Tuning a nanobody against a SinR family protein

The target, a SinR family protein from Hyphomicrobiales: MPLYMIGYDLHPSEGEKYGDLYTALEAIGSGGYWDCLDSTWLVITEKTPTQIRDELERYLKEGDRLLVMRYGEGAAWHGFKDDCQTWLEDNLNVQKP

The starting nanobody: QVQLQESGGGLVQAGGSLRLSCAASGIDLSDYKNAWYRQTPGKQRERIAIIGRHNIIVYVDSVKGRFTISRDDAKNTMYLQMNSLIPEDTAVYYCNLPSPASVPGDQFWGRGTQVTVSS

Predicted starting complex, target first:
Amino acid sequence: MPLYMIGYDLHPSEGEKYGDLYTALEAIGSGGYWDCLDSTWLVITEKTPTQIRDELERYLKEGDRLLVMRYGEGAAWHGFKDDCQTWLEDNLNVQKP
Amino acid sequence: QVQLQESGGGLVQAGGSLRLSCAASGIDLSDYKNAWYRQTPGKQRERIAIIGRHNIIVYVDSVKGRFTISRDDAKNTMYLQMNSLIPEDTAVYYCNLPSPASVPGDQFWGRGTQVTVSS
């Protein structure tokens, strides 16, 4: 099942609209999701990048930005703990800490 | 050991109000997402309110405008203020601390508190 990195720039303090965005991201991540950065999710889904972008667009405002990239290989991270770190260890191919 | 204890449930007439509390020990609520679920007999638990990332609050449509979720970090306690109650709100209400990373099963659930709304 493909894994994607989804990055965004949003207008701060847009309550209900962005709440729906976050609900949609969880739902897209039916194979798993990771929301441990301020502007980045990881999701596991059978959907294509275009399908993901199209489903999320309705929750974006003018000036918001969205990037959907399929994870290929190679990851490193710092500063996560608990479930956030465990999820990365379980789902990413780690080259070196 | 992590423990979540709900309180504030009970019997109330339609149109009335209740305030549910979820007191946490063994963890800090501010490190987790904070959610309320409810369950009626024969149905799966439904998430009705959540304090998510960046303190963004989301409600299901059936409770928007009537229910308010909040958190008091000093008391390590989450609340659900329930106004304009209707018989369809009758359920067992549970507090839960969802992980920001999906894991098998949610690990921290309260025991639940019964809310009964009479017509």
């Amino acid at each position: 099942m493909p894994l994607y990195m989804i990055g965004y720039d949003l207008h701060p303090s847009e309550g209900e609209k962005y709440g729906d965005l976050y609900t949609a991201l969880e739902a897209i991540g039916s194979g798993g999701y990771w929301d441990c950065l301020d502007s980045t999710w990881l999701v596991i889904t059978e959907k294509t990048p275009t399908q993901i972008r199209d489903e999320l667009e309705r929750y974006l405002k003018e000036g918001d930005r969205l990037l959907v990239m399929r994870y290929g290989e190679g990851a490193a991270w710092h500063g996560f703990k608990d479930d956030c770190q465990t999820w990365l260890e379980d789902n990413l191919n780690v080259q070196k800490p | 050991q992590v423990q979540l204890q709900e309180s504030g449930g009970g019997l109330v007439q339609a149109g009335g109000s209740l305030r549910l509390s979820c007191a946490a020990s063994g963890i800090d609520l501010s490190d987790y997402k904070n959610a309320w679920y409810r369950q009626t007999p024969g149905k799966q638990r439904e998430r009705i309110a959540i304090i998510g990332r960046h303190n963004i609050i989301v409600y299901v449509d059936s409770v928007k405008g009537r229910f308010t979720i909040s958190r008091d970090d000093a008391k390590n306690t989450m609340y659900l203020q329930m106004n304009s109650l209707i018989p369809e709100d009758t359920a067992v209400y549970y507090c839960n601390l969802p992980s920001p990373a999906s894991v098998p099963g949610d690990q921290f659930w309260g025991r639940g508190t019964q809310v009964t709304v009479s017509s």

The site spanned the target's helical residues Tyr22 and Glu26, a strand from Gly31 to Trp34, a loop carrying Asp35 and Asp38, and a helical patch around Asp83 and Trp87. The nanobody's Lys33, Arg47 and Arg53 met acidic side chains, while its CDR3 lay along the strand. Numbering runs sequentially along each chain, without an antibody scheme. All structures and effects described here were computed, and remain unverified by experiment.

1. Binding of the V58L, S102T and V103R mutant was predicted to be weaker than that of the starting design. Binder Val58 had rested against target Gly19, Ser102 had hydrogen-bonded to target Tyr33 and Trp87, and Val103 had touched target Asp83. Each replacement was bulkier, so crowding was possible, but the mutant had no reliable pose to inspect.

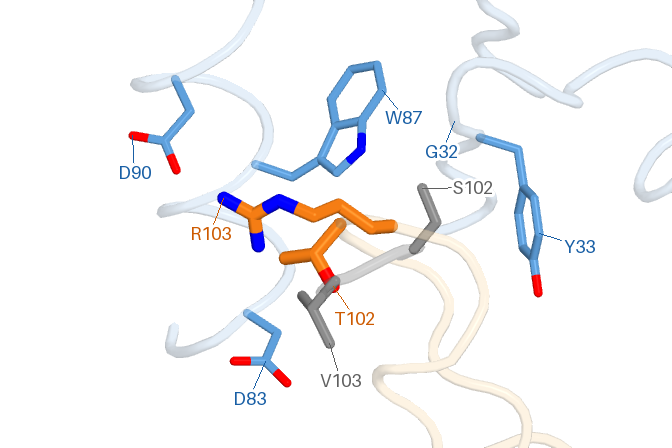
S102T and V103R near target Tyr33, Asp83 and Trp87, with old side chains gray, new ones orange and target residues blue. Dashes in these pictures mark polar contacts in a single prediction; the text follows the consensus of the predictions, so the two can differ.

2. K33H, P100H and V103R together seemed to hurt predicted binding. Lys33 in CDR1 had formed salt bridges with target Glu26 and Asp35, which a shorter, mostly neutral histidine would struggle to keep. Binder Pro100 had lain against target Cys36. With no dependable pose, the blame could not be assigned.

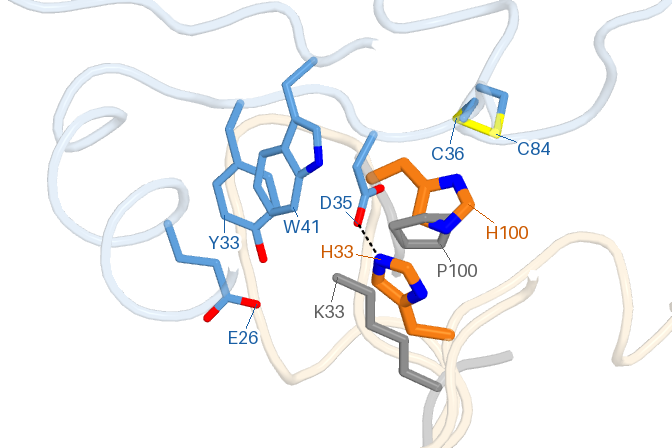
P100H and K33H near target Glu26, Asp35 and Cys36.

3. Applied alone, P100F was predicted to be highly beneficial, and this mutant became the best design so far. The CDR3 residue kept its backbone hydrogen bond to target Asp35 and lost its contact with Cys36, while binder Ile56 picked up target Lys17. Those contacts hardly explained so large a gain. Removing proline's rigid ring may have let the loop settle better.

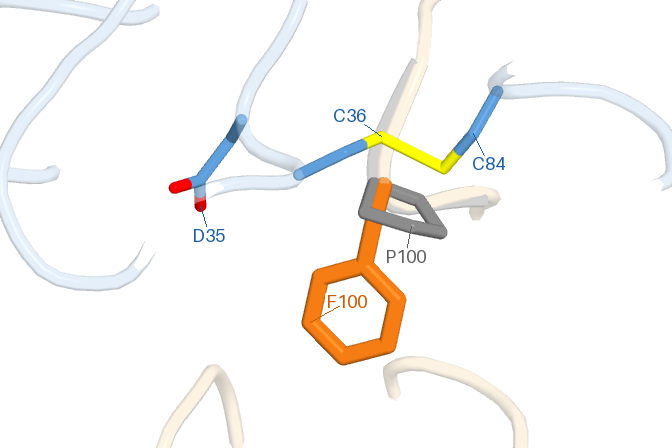
P100F beside target Asp35, Cys36 and Cys84.

4. The model suggested that I56T, S102T and V103F greatly loosened binding relative to the best design so far. No trustworthy pose emerged. Ile56 in CDR2 had leaned on target Lys17 and Tyr22, and threonine offered less nonpolar surface. S102T had now appeared in two losing mutants, though never alone.

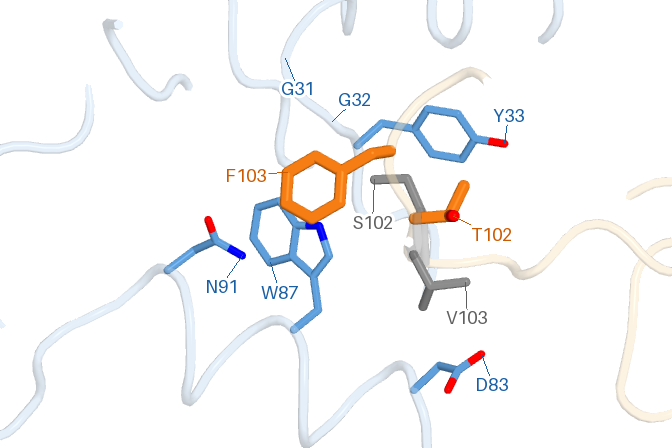
S102T and V103F near target Tyr33, Asp83 and Trp87.

5. For S102P, computed binding was far weaker than for the best design so far, and the nanobody could not be placed with confidence. Binder Ser102 had paired its backbone with that of target Tyr33 and also hydrogen-bonded to Trp87. Proline has neither a backbone NH nor a hydroxyl, so it probably broke up this network.

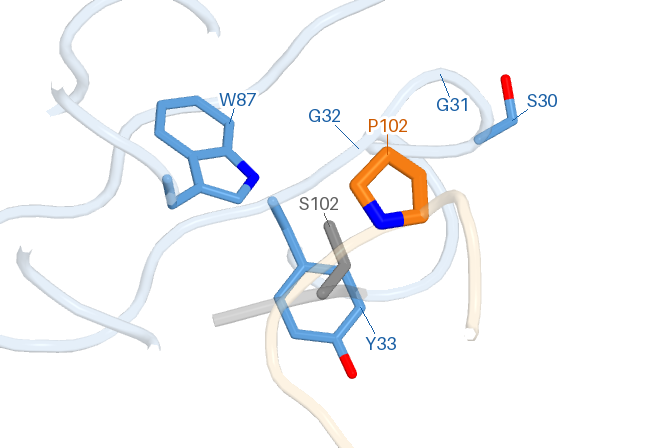
S102P, laid onto the earlier design's pose, near target Gly32, Tyr33 and Trp87.

6. F100I with A101V seemed to hurt modeled binding badly, leaving no credible pose. Binder Phe100 had made the backbone bond to target Asp35, and Ala101 had nestled against target Trp34, Asp83 and Trp87. Adjacent beta-branched residues might have strained the loop, but either mutation could have been responsible.

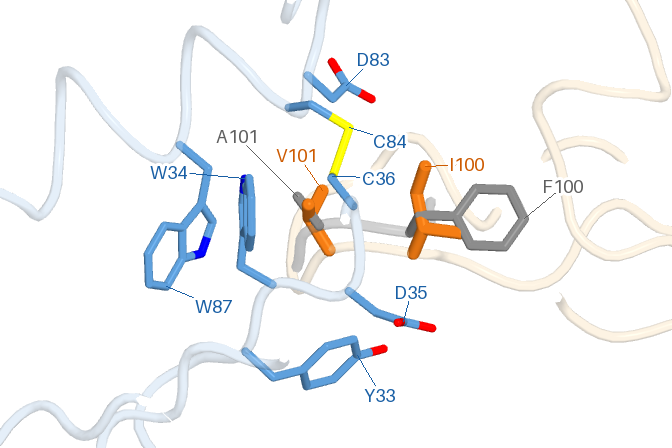
A101V and F100I near target Trp34, Asp35, Asp83 and Trp87.

7. V103L was predicted to be neutral. The longer side chain kept the contact with target Asp83 and reached Thr86 and Trp87. However, binder Ser102 lost its contact with target Gly32 and a hydrogen bond to Trp87, and binder Ser99 stopped packing against Asp83. The gains and losses apparently canceled, and the valine stayed.

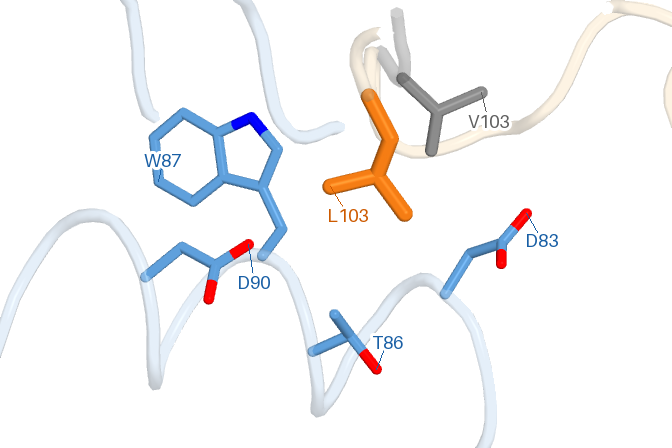
V103L beside target Asp83, Thr86 and Trp87.

8. The model suggested that R53Y and S99R sharply weakened binding, and it found no convincing pose. Arg53 in CDR2 had formed salt bridges with target Asp35 and Asp38, which uncharged tyrosine could not replace. Binder Ser99 had hydrogen-bonded to target Asp83, where arginine offered a suitable charge but perhaps too much bulk.

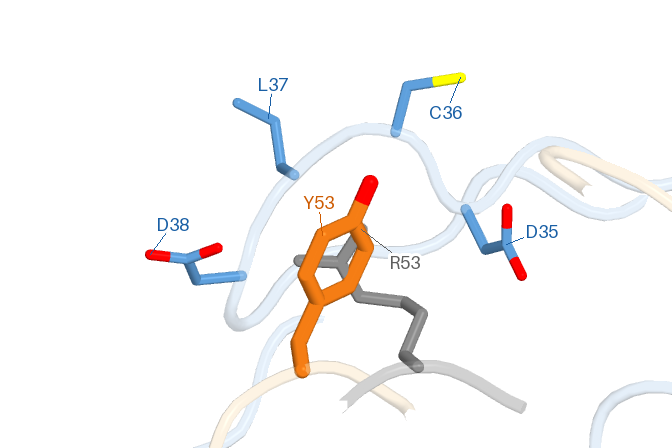
R53Y beside the target loop from Asp35 to Asp38.

9. The H54F and S102D mutant was expected to bind far more weakly than the best design so far. Binder His54 had only grazed target Asp38, whereas Ser102 had been closely bonded to target Tyr33 and Trp87. Adding a negative charge at an acidic site was a plausible cause, although the pose was too uncertain to confirm it.

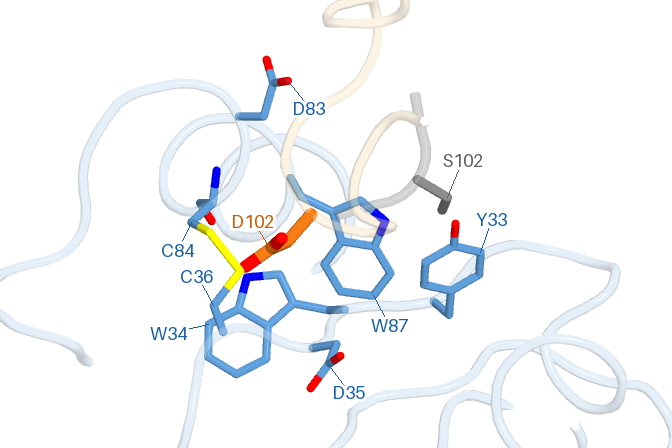
S102D, laid onto the earlier design's pose, near target Tyr33, Asp83 and Trp87.

10. R53V with V103N seemed to hurt predicted binding. Binder Val53 touched target Tyr22 and Asp35, but the arginine's salt bridges and its hydrogen bond to the Asp35 backbone were gone. New hydrogen bonds, from binder Asn103 to target Asp83 and from binder His54 to the target's Asp38 backbone, apparently did not compensate.

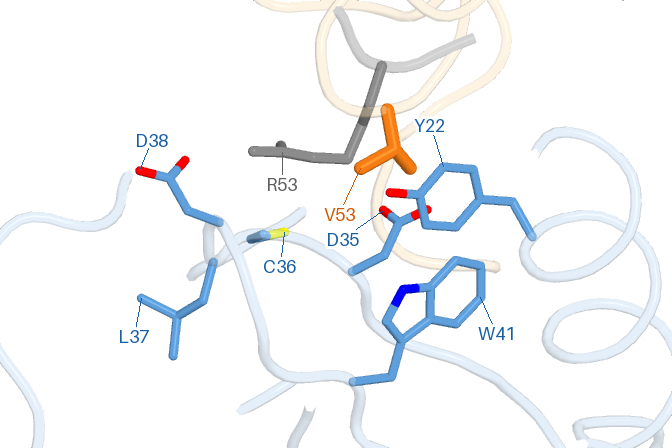
R53V near target Tyr22, Asp35 and Asp38.

11. Together, K33H, P98Q and V103I were predicted to be neutral and were not kept. Binder His33 traded the lysine's salt bridge with target Asp35 for contact with target Tyr33, to which binder Gln98 and the Ser99 backbone now hydrogen-bonded. Ile103 repeated the leucine's exchange, reaching target Thr86 and Trp87 while binder Ser102 lost a hydrogen bond to Trp87.

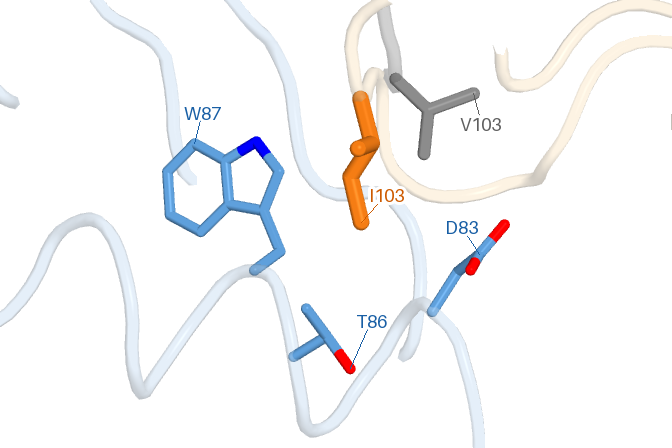
V103I beside target Asp83, Thr86 and Trp87.

12. The modeled complex suggested that G52F, H54R and P104A tightened binding, and all three were carried forward. Where glycine had made no steady contact, Phe52 in CDR2 lay against target Tyr22 and Glu26. Binder Arg54 met target Asp38 more fully than histidine had, while position 104 still lacked a steady partner. Binder Lys33 and Arg53 both lost salt bridges to target Asp35, so the new packing may have outweighed them.

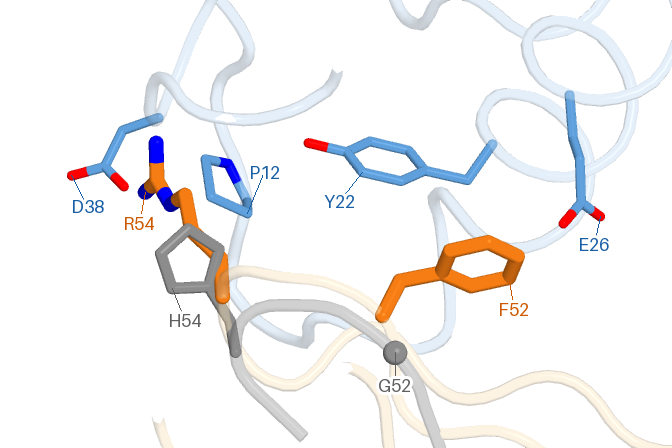
H54R and G52F near target Tyr22, Glu26 and Asp38.

13. Predicted binding of the V58A and V103P mutant was stronger again, making it the best design so far. Binder Ala58 still sat against target Gly19. Pro103 gave up the valine's contact with target Asp83 and only brushed Gly32 and Trp87, but binder Ala104 and the Gly105 backbone now engaged Asp83. Proline may have reshaped CDR3 usefully, even though binder Ser102 lost some hydrogen bonds.

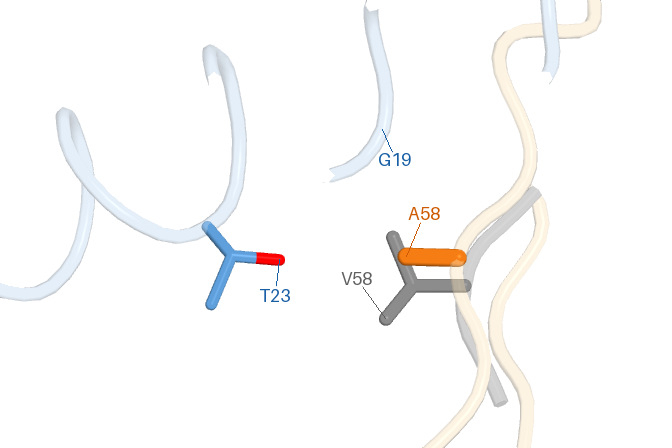
V58A near target Gly19 and Thr23.

14. F52W with I56L seemed to hurt computed binding severely. Binder Trp52 kept the phenylalanine's contacts and added target Thr23 and Trp41, while Leu56 touched target Tyr18 and Tyr22 as isoleucine had. However, binder Lys33 lost its salt bridge to target Glu26. The larger ring may have disturbed that pair, so a wider footprint did not mean a better fit.

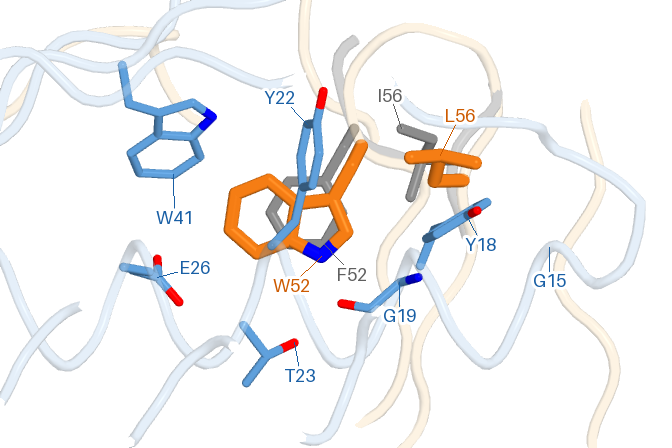
F52W and I56L near target Tyr18, Tyr22, Glu26 and Trp41.

15. Y59F and G105P were predicted to be neutral and were left behind. Without its hydroxyl, binder residue 59 no longer held steady contact with target Glu16. Pro105, lacking a backbone NH, replaced the glycine's hydrogen bond to target Asp83 with a glancing touch. Neither interaction appeared essential.

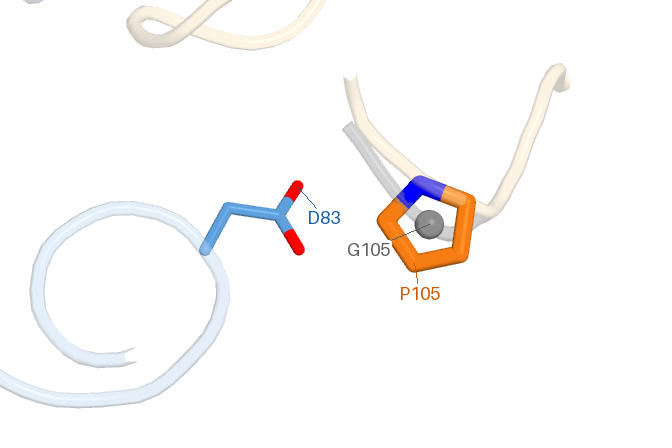
G105P beside target Asp83.

16. The model suggested that R53K, Y59K and S99Q loosened binding greatly. Binder Lys53 made extensive contacts, but its salt bridge went to target Asp35 instead of Asp38. Lys59 only skimmed target Glu16, Gln99 lost the serine's hydrogen bond to target Asp83, and binder Lys33 lost its bond to target Tyr33. Keeping a positive charge at position 53 was not enough to rescue this combination.

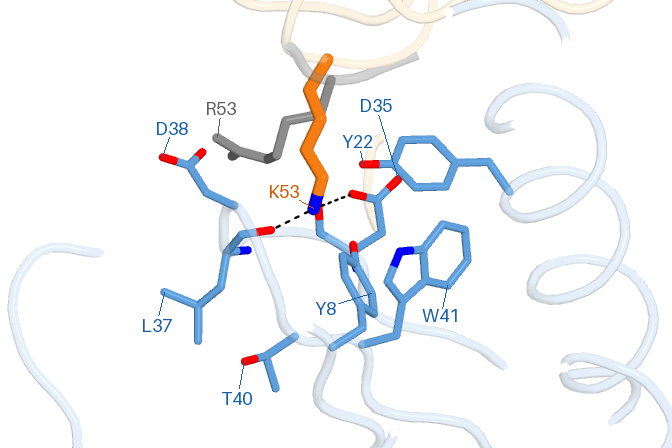
R53K near target Tyr22, Asp35, Leu37 and Asp38.

17. Modeled binding of the I57P and A101T mutant was on par with that of the best design so far, which stayed unchanged. Binder Thr101 added target Asp83 and Cys84 to the alanine's contacts with Trp34 and Trp87, suggesting spare room there. Possibly offsetting this, Pro57 lost the isoleucine's contact with target Glu16, and the hydrogen bond from binder Lys33 to target Tyr33 disappeared.

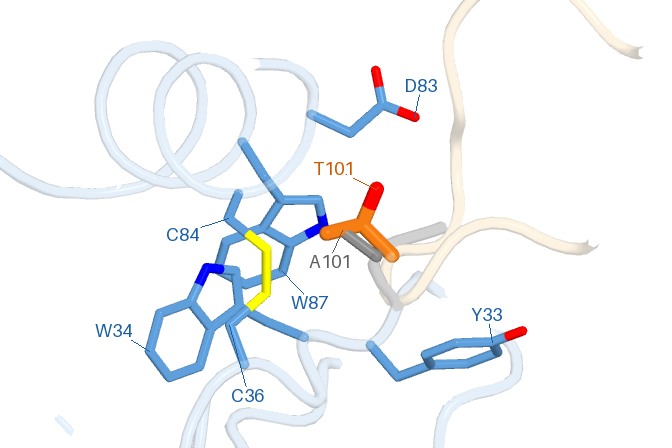
A101T among target Trp34, Asp83, Cys84 and Trp87.

18. P98Q with A101V seemed to help predicted binding, and both were kept. Binder Val101 reached the same target residues as threonine had, with a wholly nonpolar side chain suited to Trp34 and Trp87. Gln98 lightly touched target Tyr33, and binder Gly105 lost its bond to target Asp83. A101V had also been in mutant 6, so that setback probably reflected F100I or the earlier loop context.

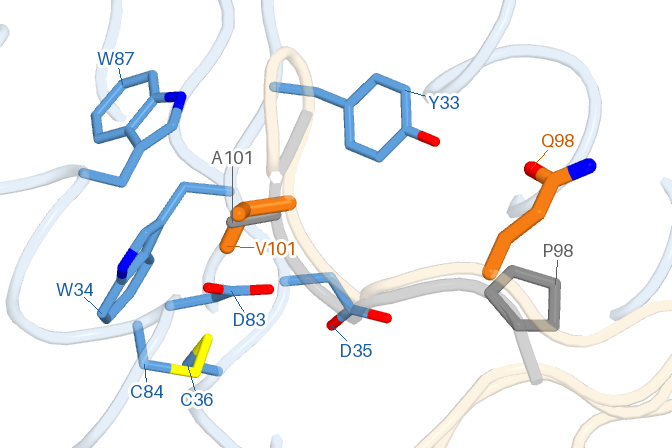
A101V and P98Q near target Tyr33, Trp34, Cys84 and Trp87.

19. K33G with I56L was predicted to be detrimental. Glycine removed the binder lysine's salt bridge to target Glu26 and its hydrogen bond to target Tyr33, while Leu56 kept target Tyr22 but lost Tyr18. A new hydrogen bond from binder Gln98 to Glu26 apparently fell short. As in mutant 14, I56L coincided with loss of that salt bridge, so their effects could not be separated.

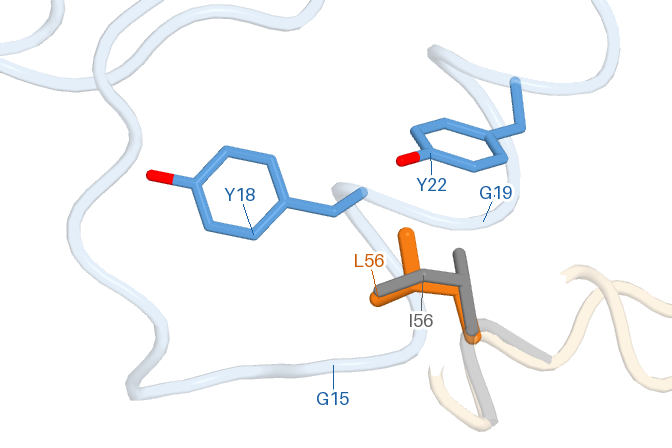
I56L near target Tyr18 and Tyr22.

The best design overall was mutant 18, predicted to bind far better than the start, with a confidently modeled interface. It carried G52F, H54R, V58A, P98Q, P100F, A101V, V103P and P104A.

Its sequence: QVQLQESGGGLVQAGGSLRLSCAASGIDLSDYKNAWYRQTPGKQRERIAIIFRRNIIAYVDSVKGRFTISRDDAKNTMYLQMNSLIPEDTAVYYCNLQSFVSPAGDQFWGRGTQVTVSS

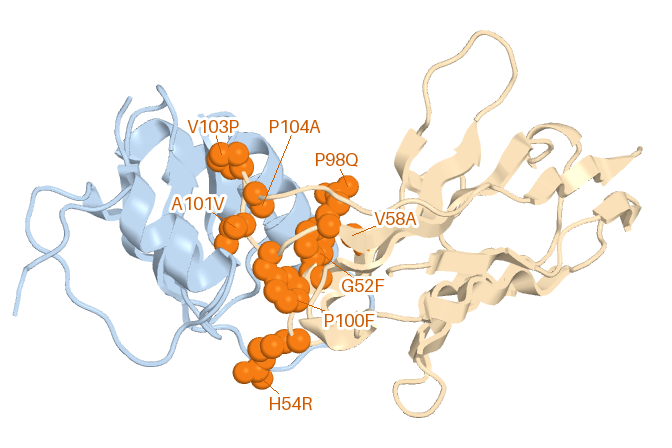
The whole final complex, with the target pale blue, the binder pale orange and side chains that differ from the start as orange spheres.

The predictions favored a CDR3 whose backbone paired with target Asp35 and Tyr33 through binder positions 100 and 102. Phenylalanine in place of proline at 100 was the only gain traced to a single mutation. Around it, the preferred residues were a compact, nonpolar valine at 101 between target Trp34 and Trp87, serine at 99 bonding to target Asp83, and serine at 102. Proline suited 103 in combination, while leucine there brought no net benefit.

Elsewhere, the predictions favored positive charges facing the target's acids: binder Lys33 and Arg47 at Glu26, Arg53 and Arg54 at Asp38, and Lys64 at Asp20. Binder Phe52 and Ile56 supplied nonpolar cover for target Tyr22, with a small Ala58 over target Gly19.

The clearest thing to avoid was proline at binder position 102. Every mutant that replaced Ser102, Arg53 or Ser99 was predicted to bind worse, as were those with Trp52 or Leu56, though these warnings mostly came from combined mutations. Extra contacts tended not to pay when they came at the expense of established salt bridges at target Glu26 and Asp38.